# Designing a minibinder for a Micrococcales aldolase/citrate lyase family protein

A proline at the start of a short helix marks this site, next to a strand that runs toward an arginine near the end of the chain. The target is an aldolase/citrate lyase family protein from Micrococcales, possibly a single domain of it, and the binder has 86 residues. All structures and binding outcomes here are computed, and none has been checked by experiment.

Target sequence: MAFCPADRPERYGKAAERADVVILDLEDAVAQDAKHQARQWVGESALDPARTLVRVNAADSPHFAEDLAMVRTSGYTKVMLPKAEDPRVLAELEGLRVYALIETARG

Starting binder: HLSKSIKKVLEKILETLPYIEDEFGIDGFKIVSASEPDKEPPAEGLRGYQITFEKPGSDIILIFNFIAEDSEKDDVEELLRILRRQ

Predicted complex (target, then binder):
């Protein structure tokens, strides 16, 4: 799997050529003020849905609802959800294949 | 037994799996991999670990990320032994 910053659409094609699975990352790799534009670029992109994941922002982020809406209107069907510690959020992703990341802090 | 930090990881996994199984009607997630992430270690003397659970036919894959000290390696191995018995 290879992470590709979603705010670098000029890199999407190369990432797809060089990796078996690409993760288009709207979360950690993208600054807050760039997330809206990056979301538009992901929604306009046409990578192979079978080999592409979209990492959306966490459910407690103000960007989550728009990220999810974009995925649902795109050809993409696989998402990575960071900080997926509340299982009720997973119900909002029904119909998608969800890679739920759960992090445990050191005490 | 397990260090405080690794015990927290076990407790988080044991709390989370049944809750998701009940919420979605999924019967029996199984551990499918345990590996260090591809990233560089977070700091000297620490290692990142990733434990993945799947149920065939489910659309949910659970990935637990945690950090352990090099000195906790035996505790991480015991954690995996416990989880594989589930």
């Amino acid at each position: 799997m290879a992470f590709c910053p979603a705010d670098r659409p000029e890199r999407y094609g190369k990432a797809a050529e060089r990796a078996d699975v690409v993760i288009l990352d709207l979360e950690d790799a993208v600054a807050q003020d760039a997330k809206h534009q990056a979301r538009q670029w992901v929604g306009e992109s046409a990578l192979d849905p079978a080999r592409t994941l979209v990492r959306v922002n966490a459910a407690d982020s103000p960007h989550f609802a728009e990220d999810l809406a974009m995925v649902r209107t795109s050809g993409y069907t696989k998402v990575m959800l960071p900080k997926a510690e509340d299982p009720r959020v997973l119900a909002e992703l029904e119909g998608l294949r969800v890679y739920a990341l759960i992090e445990t802090a050191r005490g | 037994h397990l260090s405080k930090s690794i015990k927290k990881v076990l407790e988080k996994i044991l709390e989370t799996l049944p809750y998701i199984e009940d919420e979605f009607g999924i019967d029996g997630f199984k551990i499918v991999s345990a590996s260090e992430p591809d990233k560089e270690p977070p700091a000297e003397g620490l290692r990142g670990y990733q434990i993945t659970f799947e149920k065939p036919g489910s659309d949910i894959i659970l990935i637990f990320n945690f950090i352990a000290e090099d000195s906790e390696k035996d505790d991480v191995e015991e954690l995996l032994r416990i989880l594989r018995r589930q």

In the starting model, binder strand 3 pairs with the target backbone from V98 to T104. Binder helix 1 lies across the target's P87, L90 and I102, while the binder's E69 and E72 form salt bridges with target R106. Each variant is compared with the parent sequence, meaning the best design up to that point. Substitution positions always refer to the binder.

## Helix 1 and the region facing target R106

With Y to A at position 19, F to W at position 66 and E to R at position 69, the binder is predicted to bind better. A19 only grazes target P87, which Y19 rested against, but the binder's E23 and F24 now reach that proline, perhaps because there is more room. W66 stays at the fringe of target T104. R69 exchanges a salt bridge with target R106 for packing between like charges, which hardly explains a gain. All three substitutions enter the parent sequence.

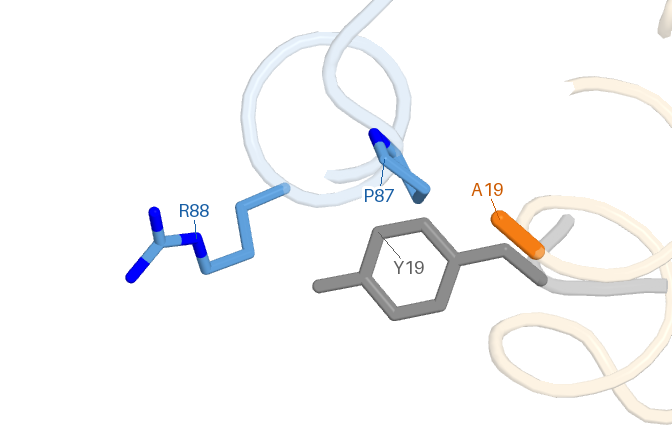
Y to A at position 19 near target P87 and R88, with the old side chain gray, the new one orange and the target blue. Dashes in these pictures mark polar contacts in a single prediction; the description keeps to bonds found in a majority of the models.

The variant with T to D at position 16 and R to D at position 69 looks like a worse binder in the model. D69 has the charge to complement target R106, yet this short side chain scarcely reaches it. D16 puts a carboxylate near the target's hydrophobic I102 and acidic E85, probably an unfavorable setting.

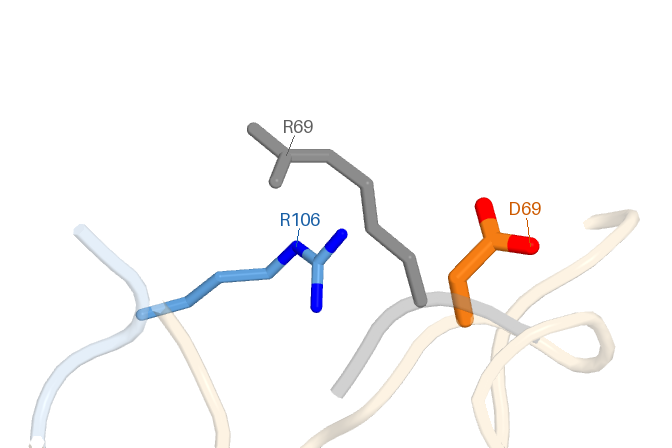
R to D at position 69, beside target R106.

Were the binder to take R to Q at position 69 and E to V at position 72, the expected result would be a large loss of binding. Q69 hydrogen-bonds to the backbone of target G107, but V72 cannot replace the salt bridge from E72 to target R106. Binder S5 also loses its hydrogen bond to that arginine, so the cost may lie in leaving it without polar partners.

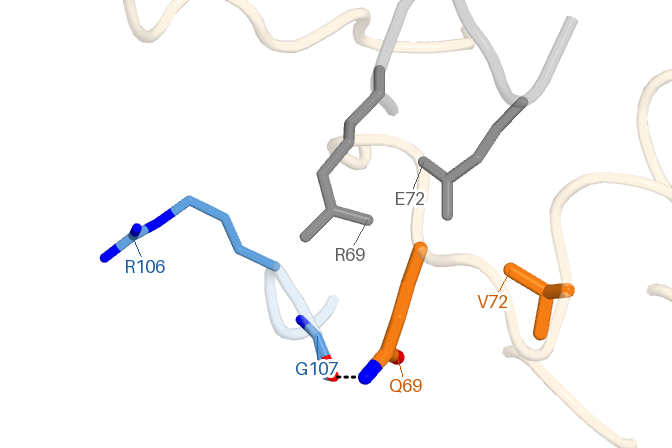
R to Q at position 69 and E to V at position 72 near target R106 and G107, with the old binder superposed on the new pose.

## Helix 1 and the entry to strand 3

With I to Y at position 20 and I to V at position 61, predicted binding improves. Y20 keeps the isoleucine's contacts with target P87 and L90 and adds a hydrogen bond to the backbone of target A84. Tyrosine suits a nonpolar patch bordered by exposed backbone. The smaller V61 gives up side-chain contact with target R97 but keeps the strand pairing and still touches target Y99. Both substitutions are carried forward.

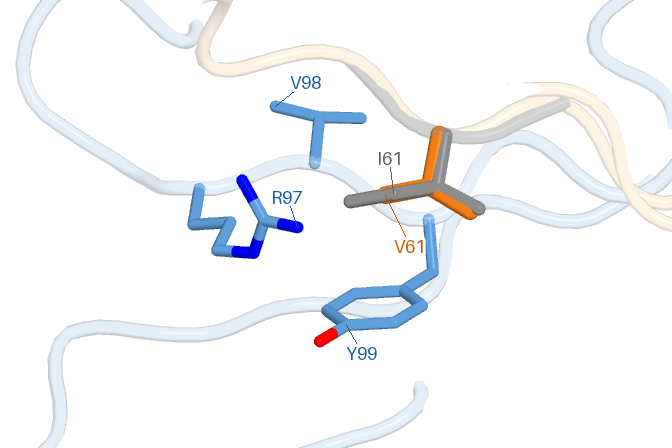
I to V at position 61, opposite target R97, V98 and Y99.

The variant with A to L at position 19 and Y to I at position 20 is modelled as a weaker binder than the parent sequence. I20 still covers target P87 and L90 but has no hydroxyl for the A84 backbone. L19, despite its size, makes less contact with the proline than alanine does. This is consistent with a useful hydrogen bond from Y20, though the substitutions are not separated.

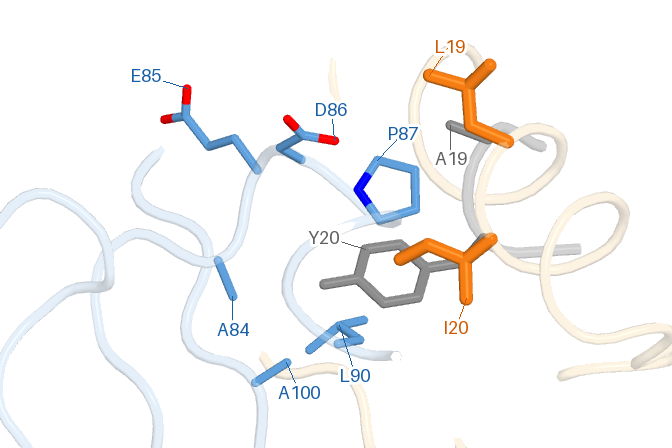
Y to I at position 20 and A to L at position 19, near target A84, P87 and L90.

Introducing Y to R at position 20 and D to I at position 59 would be expected to weaken binding greatly. The model finds no reliable placement for the binder, so the new contacts are unknown. In the parent sequence, Y20 covers nonpolar surface that may suit arginine poorly, and D59 pairs with the backbone of target V98.

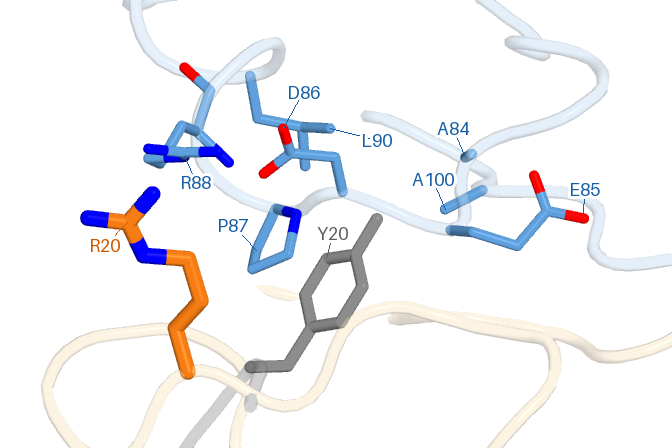
Y to R at position 20 near target A84, P87 and L90, with the variant superposed on the earlier pose.

With A to Y at position 19, F to V at position 29 and R to K at position 69, the binder is predicted to bind worse. Y19 touches target P87 just as alanine does, and K69 keeps a positive charge near target R106. Position 29 has no lasting target contact with either residue, so any effect there may come through the binder's fold. Binder E23 loses contact with target R88, but the interface offers little other explanation.

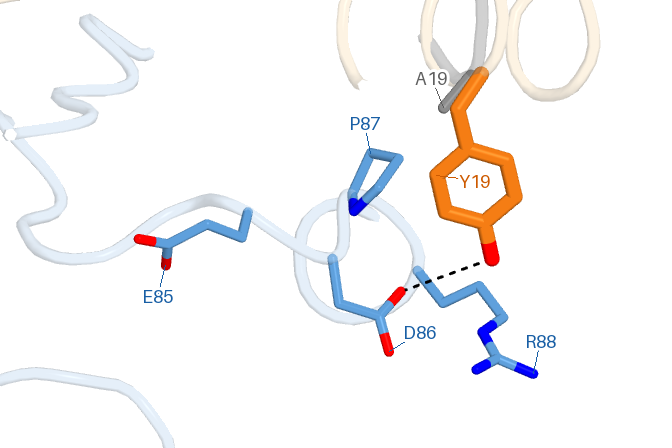
A to Y at position 19, near target P87 and R88.

The variant with F to M at position 24 and S to G at position 58 looks far worse in the prediction. Its position on the target is uncertain. Methionine removes the ring that lies against target P87 and L90, while glycine may loosen the loop where S58 makes a backbone hydrogen bond with target R97.

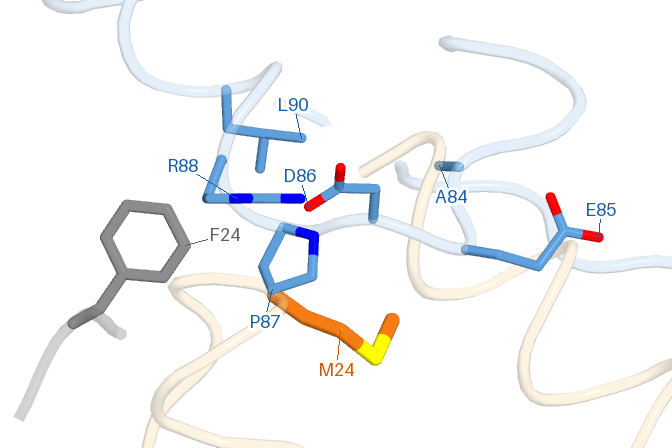
F to M at position 24 near target P87 and L90, with the variant superposed on the earlier pose.

Were the binder to take F to Y at position 24 and D to W at position 59, the computed result would be better binding. Y24 retains the ring contacts with target P87 and L90 and adds hydrogen bonds to the backbone of P87 and A91. W59 preserves the pairing with target V98 and lays its indole against target L90 and V98, covering nonpolar surface that aspartate does not. Farther away, binder E44 gains contact with target F3 and P5 and a salt bridge with R11. Both substitutions join the parent sequence.

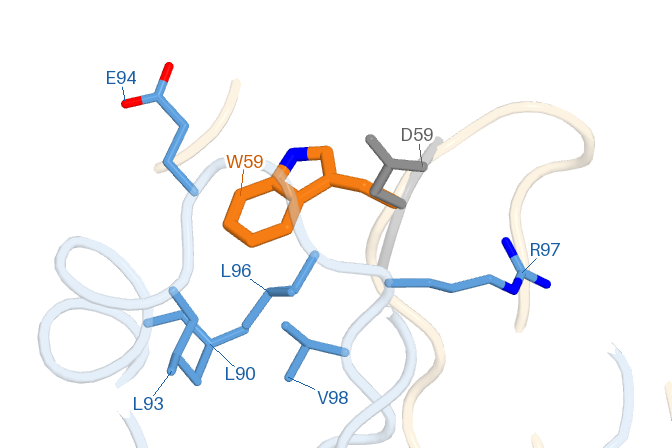
D to W at position 59, among target L90, L93, L96 and V98.

## The loop at binder position 44

With S to V at position 5 and E to P at position 44, predicted binding falls. V5 makes closer contact with target R106 than serine does. P44, however, has no charge for target R11 and also leaves target F3 and P5, while the binder's neighboring L46 comes away from target F3 and L101. Losing this loop's contacts plausibly outweighs the gain at position 5.

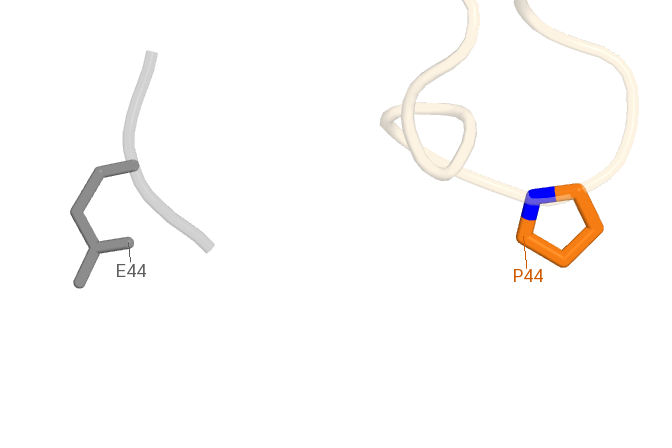
E to P at position 44, with the old binder superposed on the new pose and no target residue near enough to draw.

## Strand 3 and the helix beside it

The variant with Y to V at position 20 and V to N at position 61 is predicted to be a much poorer binder. V20 makes no stable target contact, abandoning the tyrosine's hold on A84, P87 and L90. N61 keeps the strand pairing and adds a hydrogen bond to target R97, apparently too little to compensate. Binder E44 also disengages.

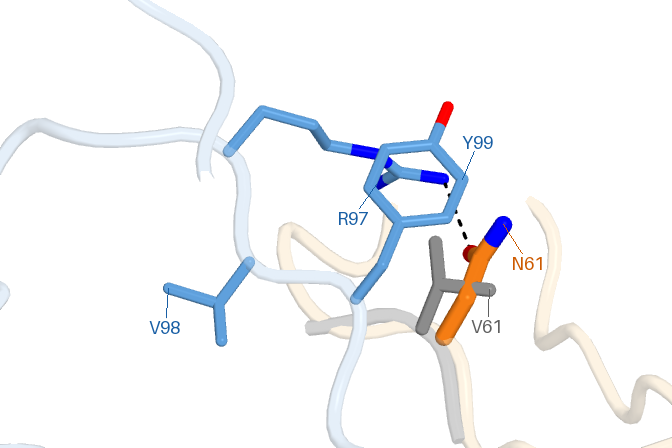
V to N at position 61, opposite target R97, V98 and Y99.

Taking Y to G at position 24, I to M at position 63 and F to Y at position 64 would bring a large predicted loss. M63 extends to target M1 and M80, and Y64 adds contact with target T104. Glycine, though, removes all of the packing and hydrogen bonding of Y24 around target P87 and may destabilize helix 1.

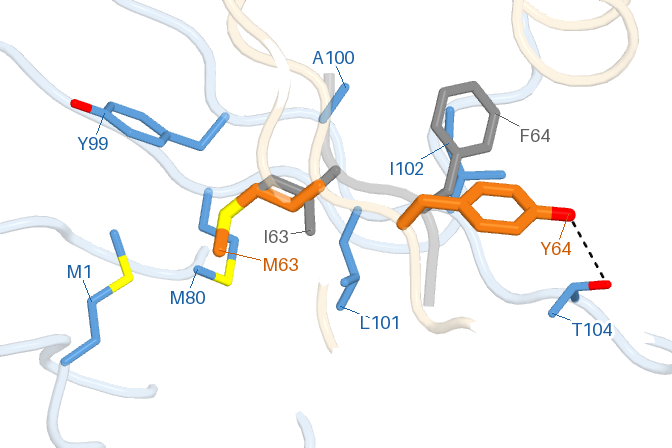
I to M at position 63 and F to Y at position 64, near target M80, Y99, I102 and T104.

With L to W at position 62 and N to T at position 65, the binder is expected to bind far worse. W62 presses against target L90, A100 and I102, whereas leucine only brushes A100 and I102. T65 keeps the backbone pairing with target I102 and T104. These local contacts do not explain the drop. Binder E44 loses its target contacts, so the bulky indole may be shifting the binder.

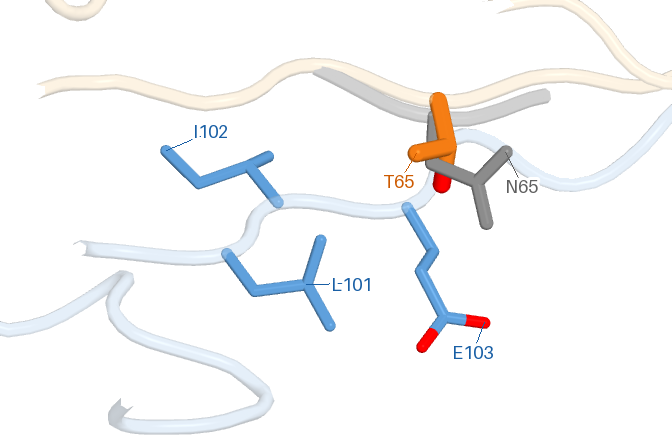
N to T at position 65, opposite target L101, I102 and E103.

The variant with S to E at position 58, F to N at position 64 and R to D at position 69 looks much weaker in the model. No trustworthy complex emerges. Asparagine replaces the ring that covers target I102, a likely poor match for a hydrophobic partner, but the substitutions near target R97 and R106 may also contribute.

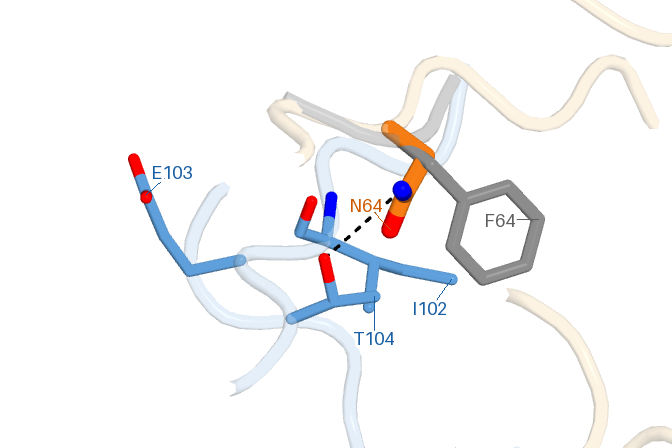
F to N at position 64, near target I102, E103 and T104.

Were the binder to take Y to L at position 20 and E to N at position 23, predicted binding would decline. L20 still touches target P87 but loses L90 and the hydrogen bond to the A84 backbone. The shorter N23 leaves the proline and only skims target R88. Coverage of this patch thins, and binder E44 again lets go.

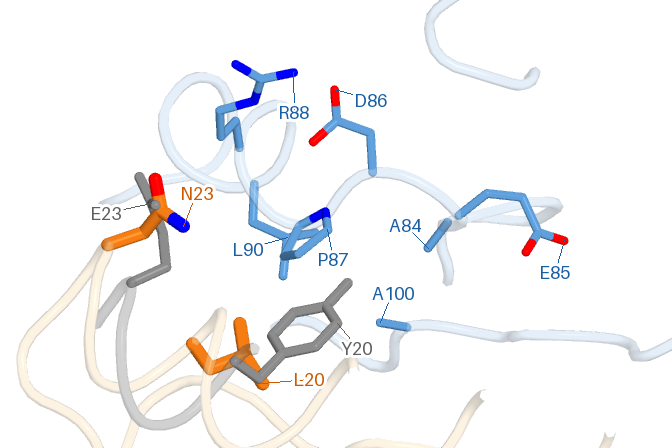
Y to L at position 20 and E to N at position 23, near target A84, P87, R88 and L90.

With I to M at position 63 and F to V at position 64, the binder is modelled as binding worse. M63 keeps the strand pairing and reaches target M80, and V64 still touches target I102. Little is visibly lost at these positions, although valine offers less surface than phenylalanine and binder E44 leaves the target.

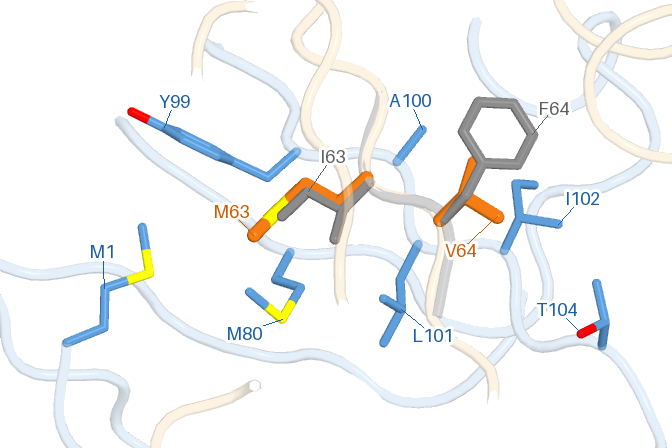
I to M at position 63 and F to V at position 64, near target M80, Y99, L101 and I102.

The variant with Y to R at position 20 and I to W at position 63 is predicted to be far worse than the parent sequence. As in the earlier variant containing R20, the binder cannot be placed with confidence. That casts suspicion on arginine, though tryptophan may also crowd the spot where I63 meets target Y99 and L101.

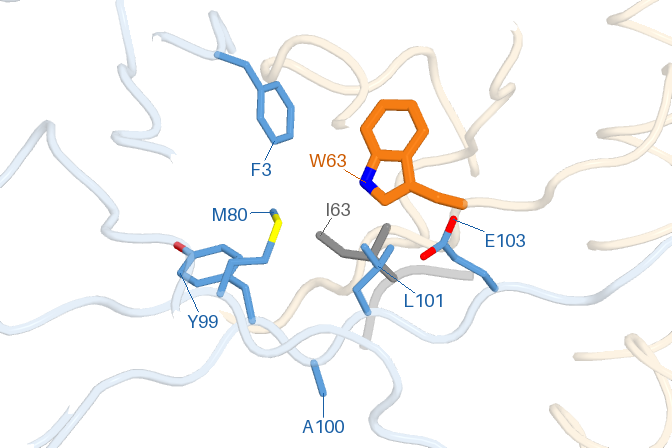
I to W at position 63 near target M80, Y99 and L101, with the variant superposed on the earlier pose.

## The whole interface

The best design overall is the variant that introduces Y24 and W59, inheriting A19, Y20, V61, W66 and R69. It is predicted to bind far better than the starting binder, with a confidently modelled interface.

Final binder: HLSKSIKKVLEKILETLPAYEDEYGIDGFKIVSASEPDKEPPAEGLRGYQITFEKPGSWIVLIFNWIARDSEKDDVEELLRILRRQ

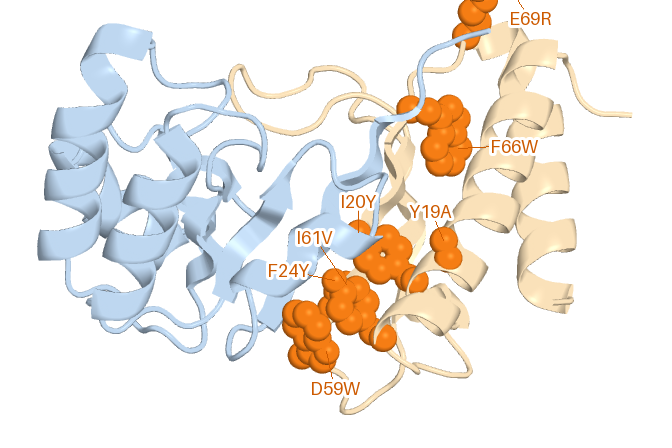
The final complex, with the target pale blue, the binder pale orange and side chains that differ from the start as orange spheres.

Because substitutions always arrive in groups, preferences at single positions are inferences. The predictions favor aromatic coverage of the target's P87 and L90. Tyrosines at binder positions 20 and 24 provide it while hydrogen-bonding to nearby backbone, with a small alanine at position 19 and tryptophan at position 59 reaching target L90 and V98.

They also favor a strand paired with target V98 through T104, carrying hydrophobic V61, I63 and F64 against target Y99, L101 and I102. At the edges, glutamate suits binder position 44, facing target R11, and is worth keeping at position 72. An acid at position 69 shows no advantage, despite the nearby target R106.

The predictions argue against aliphatic residues or arginine at binder position 20, removing the ring at position 24 or 64, and tryptophan at position 62 or 63. Extra contacts along the strand do not appear to make up for losses at the proline patch or the loop carrying binder E44.